User: The target is an HPr family phosphocarrier protein from Eubacteriales.

Target sequence: MVTRRIRLETINDVKSFNTKAIHCPYELDLVSGRYKIDGKSIMGIFSLDLSQPIELHLYCEENDPVVKEFDEFAV

Starting antibody Fv, numbered sequentially along each chain: VH: EVKLLESGPGLVAPSESLSITCTISGFSQTNPIVSWIRQPPGKGLEWLGVILRNNETSFNSLFKSRLSITRDNSKSQVFLEMDSLQTDDTAMYYCAKTVGERALQYWGQGTSVTVSS VL: EIVMTQSPKFMSTSIGDRVNITCKATQNVRKYLTWYQQKPGQSPQALIFLATNRNTGVPARFTGSGSGTDFTLTINNVKSEDLADYFCLQYFPLSQTFGSGTKLEIK

Backbone model:
């Protein structure tokens, strides 16, 4: 499992992230405090407090090339 | 407990505007995700649009040019505005709250709107 | 635009029967489908979320199945209080779509 701190500020950031997430071959979660949601669910993403950085949990190996797809959201 | 209550005009003349207020209580989260849905008499449910936690909105493309959704968090209220009503806009109008991945989890009782001259 | 085709439009059944209601999506909506029950004169109530998960307080005789484009709500051992309209909702994108509804009557 790979973890990254990310920031999704606007509806376009969320749409861009969600597009990458739904095409990702692995499961992935977004975590904010005690809340954990499926990062492929756009409604789930909007249920989080997006005013703060959130944690991406990507269920793949550290060296998988898909990890770089999410670098643009990293903080 | 979470409660939603719609309040609207009841009767609207053709070509005029509709304004409905959704008052939400029984929760502590700010900026809830609220959708609007309508149901014409004897017919199915039509999704109209949503206001998201960041106050951005998304609308059903069939209604997009006529709809506006706004909120006043100080009053825990969400507002639906619809322009240029016609008789086929006669329906029960609902607001509903989404909770996480549970779409439209809590519904109001609905408010009836009749469009008639 | 994602269209949800729901069938049957109308069903008459007996107490104790098993009922299947289907929704078909024009595009892959993964598991982002919810089932609602609307009893006469009432607002809709959520039954099943994420295609298969029963909402709190929903009897075990209600089950949801399917993913992608084909979804089924099954009511086992139908009871008189199950007389209602049933709707699916896809919520994969922000723009959501209801199925056309199924009216269930009890003989």
């Amino acid at each position: 499992m790979v973890t990254r701190r990310i920031r999704l500020e606007t509806i376009n950031d969320v749409k861009s992230f969600n597009t990458k997430a739904i095409h990702c071959p692995y499961e992935l979660d977004l975590v904010s405090g005690r809340y954990k949601i499926d990062g492929k669910s756009i409604m789930g993403i909007f249920s989080l407090d997006l005013s703060q950085p959130i944690e991406l949990h990507l269920y793949c190996e550290e060296n998988d090339p898909v990890v770089k797809e999410f670098d643009e959201f990293a903080v | 407990e979470v409660k939603l209550l719609e309040s609207g005009p009841g009767l609207v003349a053709p070509s005029e505007s509709l304004s409905i207020t959704c008052t939400i209580s029984g929760f502590s989260q700010t900026n809830p995700i609220v959708s609007w849905i309508r149901q014409p008499p004897g017919k199915g449910l039509e999704w109209l649009g949503v206001i998201l936690r960041n106050n951005e909105t998304s609308f059903n493309s069939l209604f997009k040019s006529r709809l506006s959704i706004t909120r006043d968090n100080s009053k825990s209220q969400v507002f639906l505005e619809m322009d240029s009503l016609q008789t086929d806009d006669t329906a029960m109008y609902y607001c509903a709250k989404t909770v996480g991945e549970r779409a439209l989890q809590y519904w109001g009782q609905g408010t009836s709107v009749t469009v008639s001259s | 635009e994602i269209v949800m085709t729901q069938s049957p439009k109308f069903m008459s059944t007996s107490i104790g029967d098993r009922v299947n209601i289907t929704c078909k999506a024009t595009q892959n909506v993964r598991k982002y489908l919810t089932w609602y029950q609307q009893k006469p004169g009432q607002s809709p109530q959520a039954l099943i979320f994420l295609a298969t998960n029963r909402n709190t307080g929903v009897p075990a005789r209600f089950t949801g199945s399917g993913s992608g484009t084909d979804f089924t709500l099954t009511i086992n051992n139908v009871k008189s209080e199950d007389l209602a309209d049933y709707f699916c909702l896809q919520y994969f994108p922000l723009s959501q779509t209801f199925g056309s509804g199924t009216k269930l009557e009890i003989k």

All structures and effects here come from computation, with no experiment to confirm them.

The first mutant is H:V34I+L:N55F, where H: and L: mark the heavy and light chains and bare residues are the target's. Neither old residue keeps steady contact with the target. How is it predicted to fare against the start?

Model: Far better, so it becomes the incumbent. The new residues make no steady contact either. Elsewhere, H:E56 gains packing on T10 and L:Y91 on M43, while L:L94 leaves I42. The effect may be indirect, and neither swap can be credited alone.

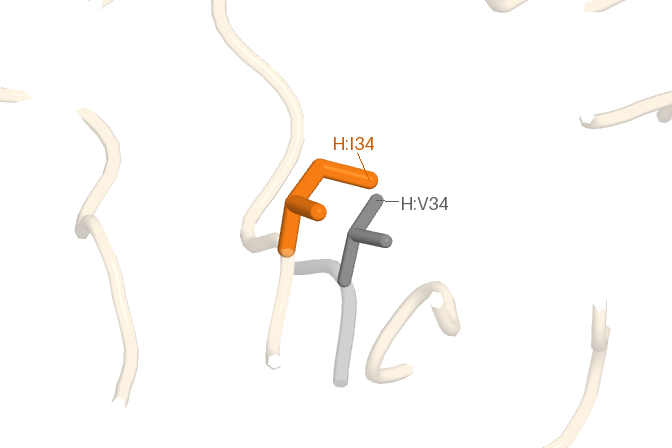
H:V34I, with the old side chain gray and the new one orange; target residues, blue in these close-ups, are too distant to appear. The close-ups each come from a single predicted structure, whose polar contacts are dashed; the text counts only contacts that most of the models share.

User: L:Y91K replaces the tyrosine on M43. Is its predicted binding worse than the incumbent's?

Model: Yes, far worse. No reliable binding pose emerges. An aromatic ring suits methionine's greasy side chain, and a charged lysine is probably a poor substitute.

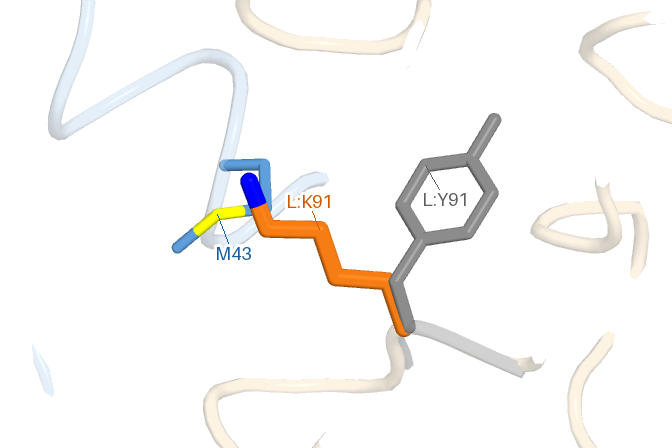
L:Y91K beside M43, overlaid on the incumbent's pose.

User: In CDR-H2, H:L52 packs against I11 and F46, and H:R53 hydrogen-bonds to the backbone of S47 and L48. Is H:L52V+H:R53Y expected to be favourable?

Model: No, strongly unfavourable. Valine keeps both contacts and tyrosine rests on F46, but the pose shifts. H:E56 gains a salt bridge to K15 while losing its bond to I11. Giving up arginine's backbone bonds may be the cost, though the swaps aren't separated.

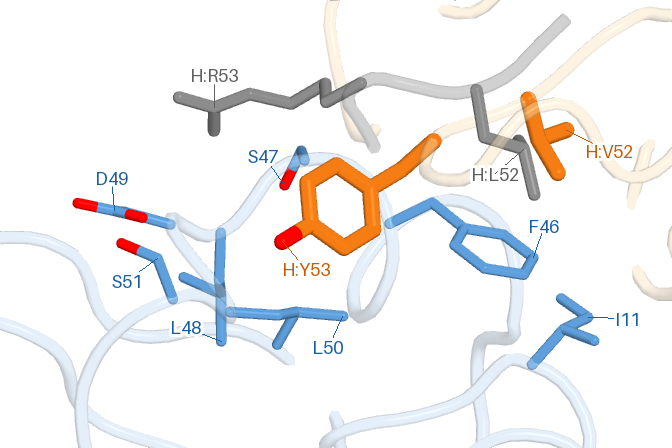
H:L52V+H:R53Y with I11, F46, S47 and L48.

User: H:E56 packs on T10 and I11 and bonds to the I11 backbone. H:E101 packs on and hydrogen-bonds to S41, but lies near the like-charged D38. Does H:E56I+H:E101M do anything to modelled binding?

Model: Yes, it weakens it greatly, leaving no dependable pose. Methionine removes a possible repulsion, but the swaps together also remove two hydrogen-bonding side chains, which plausibly matters more.

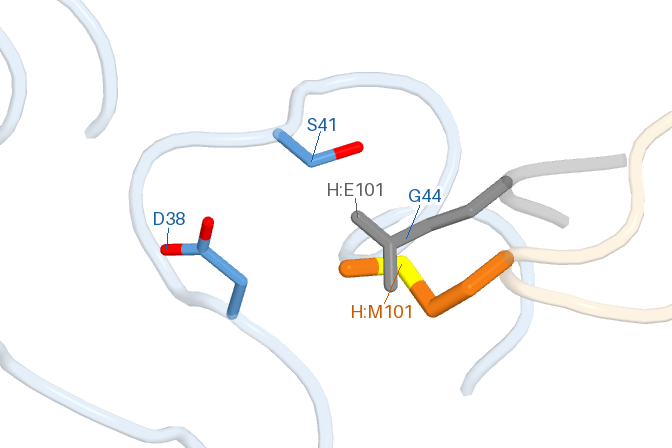
H:E101M with D38, S41 and G44.

User: H:I33L+H:R53L changes an isoleucine lying on F46 and the arginine that holds the S47 and L48 backbone. Is predicted binding gained or reduced?

Model: Sharply reduced. H:L33 packs on M43 and F46, but H:L53 only grazes F46 and L48. The bonds from H:E56 to I11 and H:E101 to S41 also go. The extra hydrophobic contact seemingly cannot replace these polar anchors.

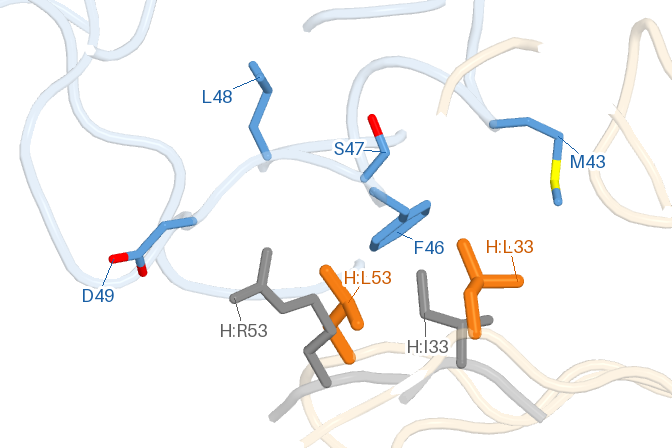
H:I33L+H:R53L with M43, F46, S47 and L48.

User: L:T52 has no lasting target contact, and L:P93 just brushes I42. How does L:T52S+L:P93D compare with the incumbent in the predictions?

Model: It fares better and takes over. Serine stays clear of the target and aspartate brushes I42 as proline does, so the contacts don't explain the gain.

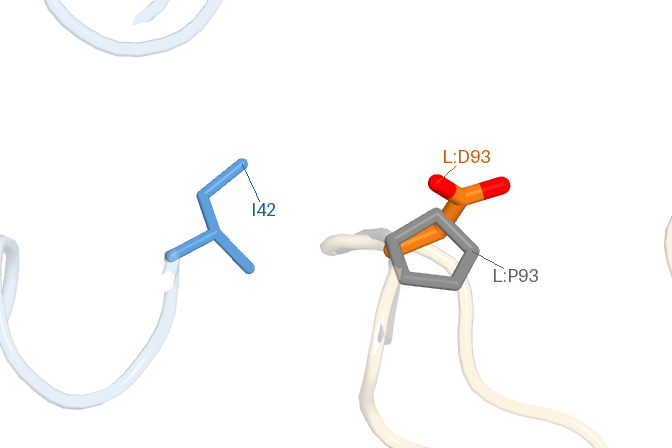
L:P93D next to I42.

User: H:R53 now packs on D49 besides making its backbone bonds, and H:T98 lightly touches M43. Is H:R53S+H:T98Y predicted to bind worse?

Model: Yes, much worse. Tyrosine packs on M43, but serine hardly reaches F46. H:E101 lets go of S41, although L:R30 gains salt bridges to E27 and D38. Serine is probably too short to stand in for arginine, and the bulky tyrosine may contribute too.

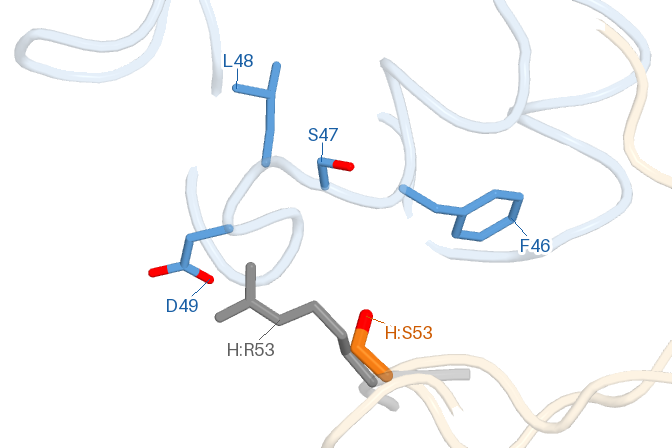
H:R53S with F46, S47, L48 and D49.

User: H:T98V+L:L94Y alters that threonine near M43 and a CDR-L3 leucine packed on I11 and F46. Do the predictions call it favourable?

Model: No, very unfavourable. Valine makes no steady contact, and tyrosine lies on I42, M43 and F46 but not I11. H:N54 loses its bond to the E9 backbone, and H:E101 its bond to S41. The larger ring may disturb the surrounding fit.

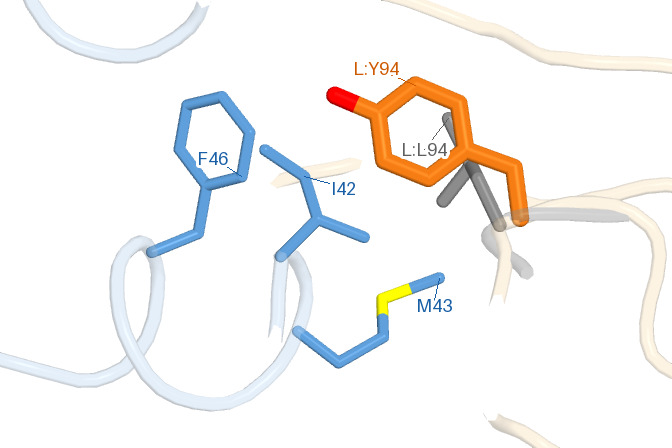
L:L94Y with I42, M43 and F46, the incumbent overlaid on the mutant's pose.

User: H:E56N+L:L94Y changes two residues that meet I11: the glutamate bonded to its backbone, and the same leucine. Does that affect computed binding?

Model: Yes, it weakens it severely, and no trustworthy pose is found. Asparagine is shorter than glutamate and uncharged, so it may miss the backbone bond, but the tyrosine could equally be responsible.

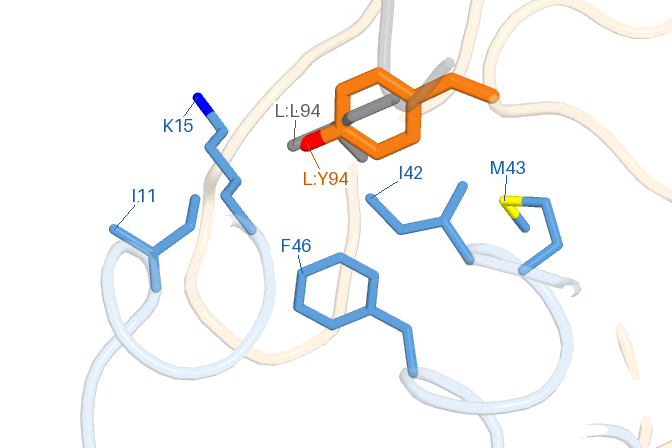
L:L94Y with I11, K15, I42, M43 and F46.

User: Take H:E56I alone, replacing the glutamate on T10 and I11. Is binding expected to rise or fall?

Model: It falls a long way. Isoleucine still packs on I11 but cannot hydrogen-bond to it. The pose moves, H:I33 leaves F46, H:L52 leaves I11, and H:R53 loses its bond to L48. This single swap suggests that the glutamate holds CDR-H2 in register, probably by accepting a bond from a backbone NH.

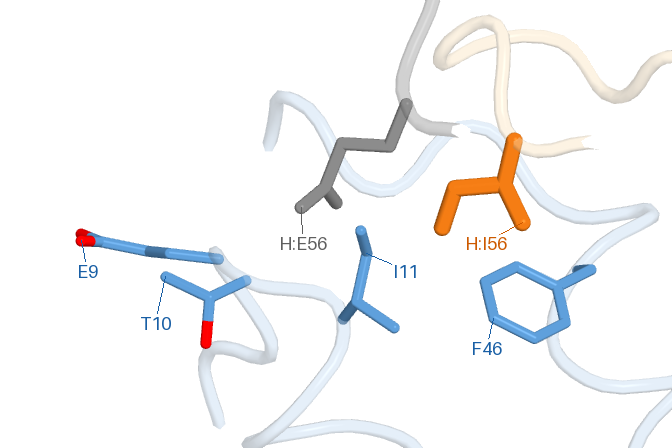
H:E56I with E9, T10, I11 and F46.

User: L:R30, in CDR-L1, sits close to K40, which is also positive. How is L:R30L predicted to fare?

Model: Better, making it the incumbent. Leucine packs on the helical I22. H:I33 and H:R53 gain packing on S47, and the H:G100 backbone bonds to it, though H:E101 loses its bond to S41. Trading charge repulsion for a hydrophobic contact is the likely benefit.

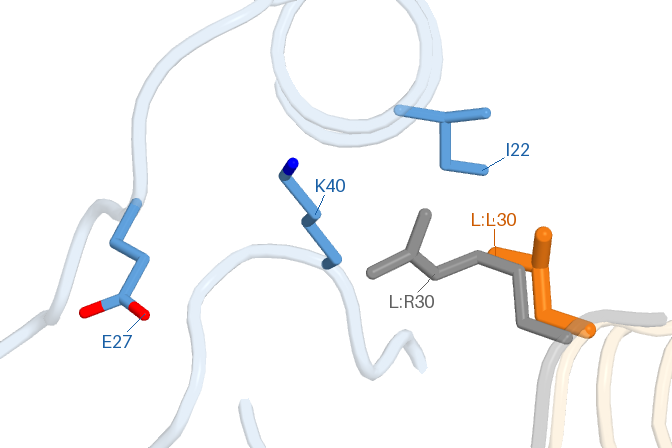
L:R30L with I22, E27 and K40.

User: L:F92 also packs on I22, and L:L94 now covers I11, M43 and F46. Is L:F92Q+L:L94V modelled as a worse binder?

Model: No, they're comparable, and the incumbent stays. Glutamine skims N18, I22 and I42, valine keeps only F46, and H:I33 and H:G100 lose S47. Both positions appear to tolerate smaller side chains, though the contacts don't show why the losses cost so little.

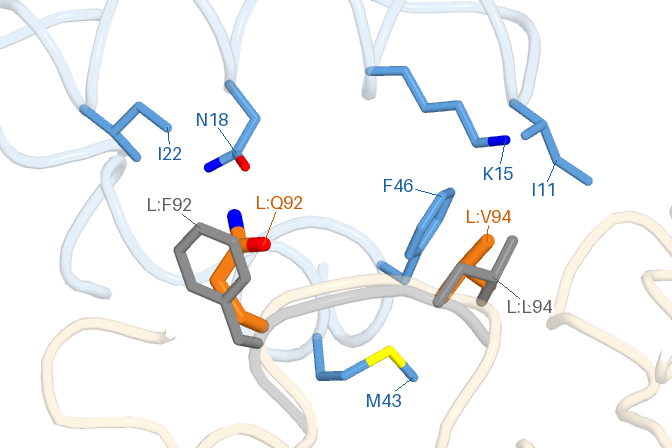
L:F92Q+L:L94V with I11, N18, I22, M43 and F46.

User: H:R53H+L:L30I changes the arginine on S47 and L48 and the leucine on I22. Is that a favourable change in the predictions?

Model: No, unfavourable. Histidine bonds to the F46 backbone instead, and isoleucine scarcely meets I22. H:I33 and H:G100 lose S47, while H:E101 regains its S41 bond. Histidine's shorter reach or isoleucine's different branching could each be the cause.

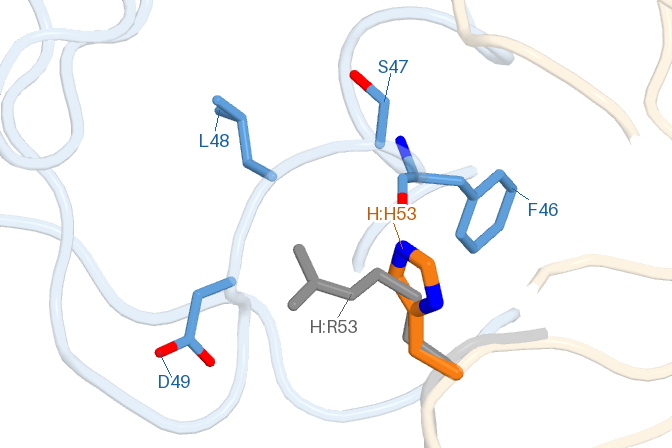
H:R53H with F46, S47, L48 and D49.

User: L:L30N+L:L94Y replaces two leucines, one on I22 and the other on I11, M43 and F46. Does predicted binding change?

Model: Yes, it weakens greatly. Asparagine has no steady contact, while tyrosine spreads over I11, K15, I42 and F46. L:K31 and L:Y32 gain polar links to D38, to no avail. Lost I22 packing may matter, and every mutant containing L:L94Y does badly, though that swap never appears alone.

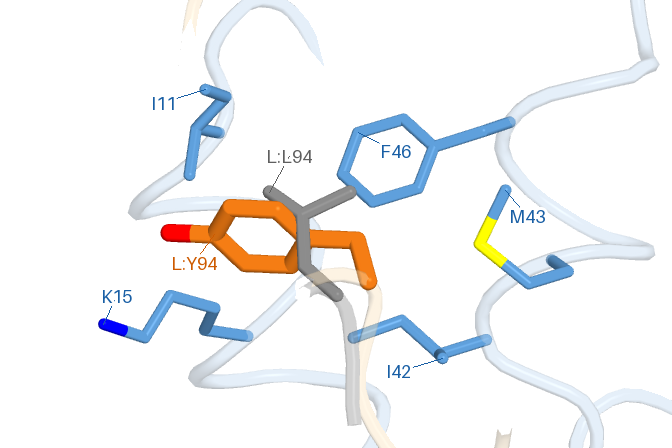
L:L94Y amid I11, K15, I42, M43 and F46.

User: L:F92A removes the ring that packs on I22. Is computed binding gained or reduced?

Model: Neither; it's about unchanged, so the incumbent stands. Alanine only brushes I42, and L:L94 picks up K15. The ring seems dispensable, perhaps because L:L30 also covers I22.

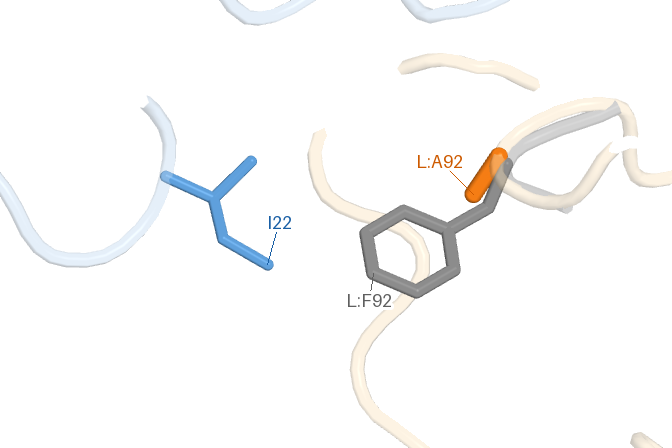
L:F92A near I22.

User: Which design is best overall?

Model: The one carrying H:V34I+L:R30L+L:T52S+L:N55F+L:P93D, predicted to bind far better than the start, with a confidently modelled interface.

Its sequence: VH: EVKLLESGPGLVAPSESLSITCTISGFSQTNPIISWIRQPPGKGLEWLGVILRNNETSFNSLFKSRLSITRDNSKSQVFLEMDSLQTDDTAMYYCAKTVGERALQYWGQGTSVTVSS VL: EIVMTQSPKFMSTSIGDRVNITCKATQNVLKYLTWYQQKPGQSPQALIFLASNRFTGVPARFTGSGSGTDFTLTINNVKSEDLADYFCLQYFDLSQTFGSGTKLEIK

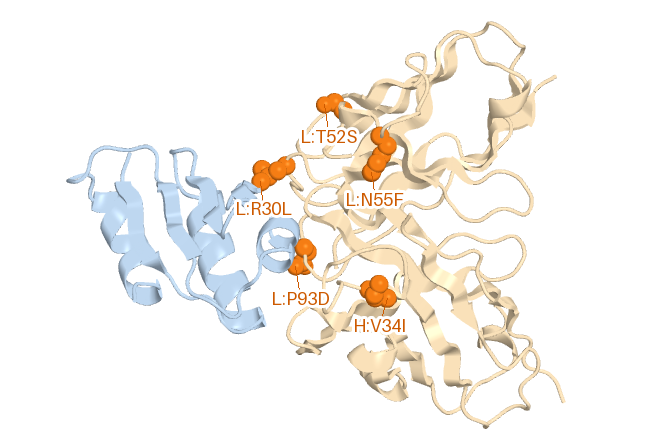
The final complex, with the target pale blue, the binder pale orange and side chains that differ from the start as orange spheres.

User: What does this target want from a binder?

Model: The predictions favour hydrophobic cover for its helical residues, flanked by hydrogen bonds to its backbone. H:I33, H:L52 and L:L94 supply aliphatic side chains around F46, with the last two also on I11. M43 suits an aromatic at L:91, and I22 a leucine at L:30. For the backbone bonds, they favour glutamate at H:56, reaching I11, and arginine at H:53, reaching S47 and L48. Every mutant replacing either does worse, although only H:E56I isolates the effect. L:92 is permissive, and swaps with little or no contact can still help.

They argue against lysine at L:91, arginine at L:30 beside K40, probably tyrosine at L:94, and giving up the backbone bonds for hydrophobic packing.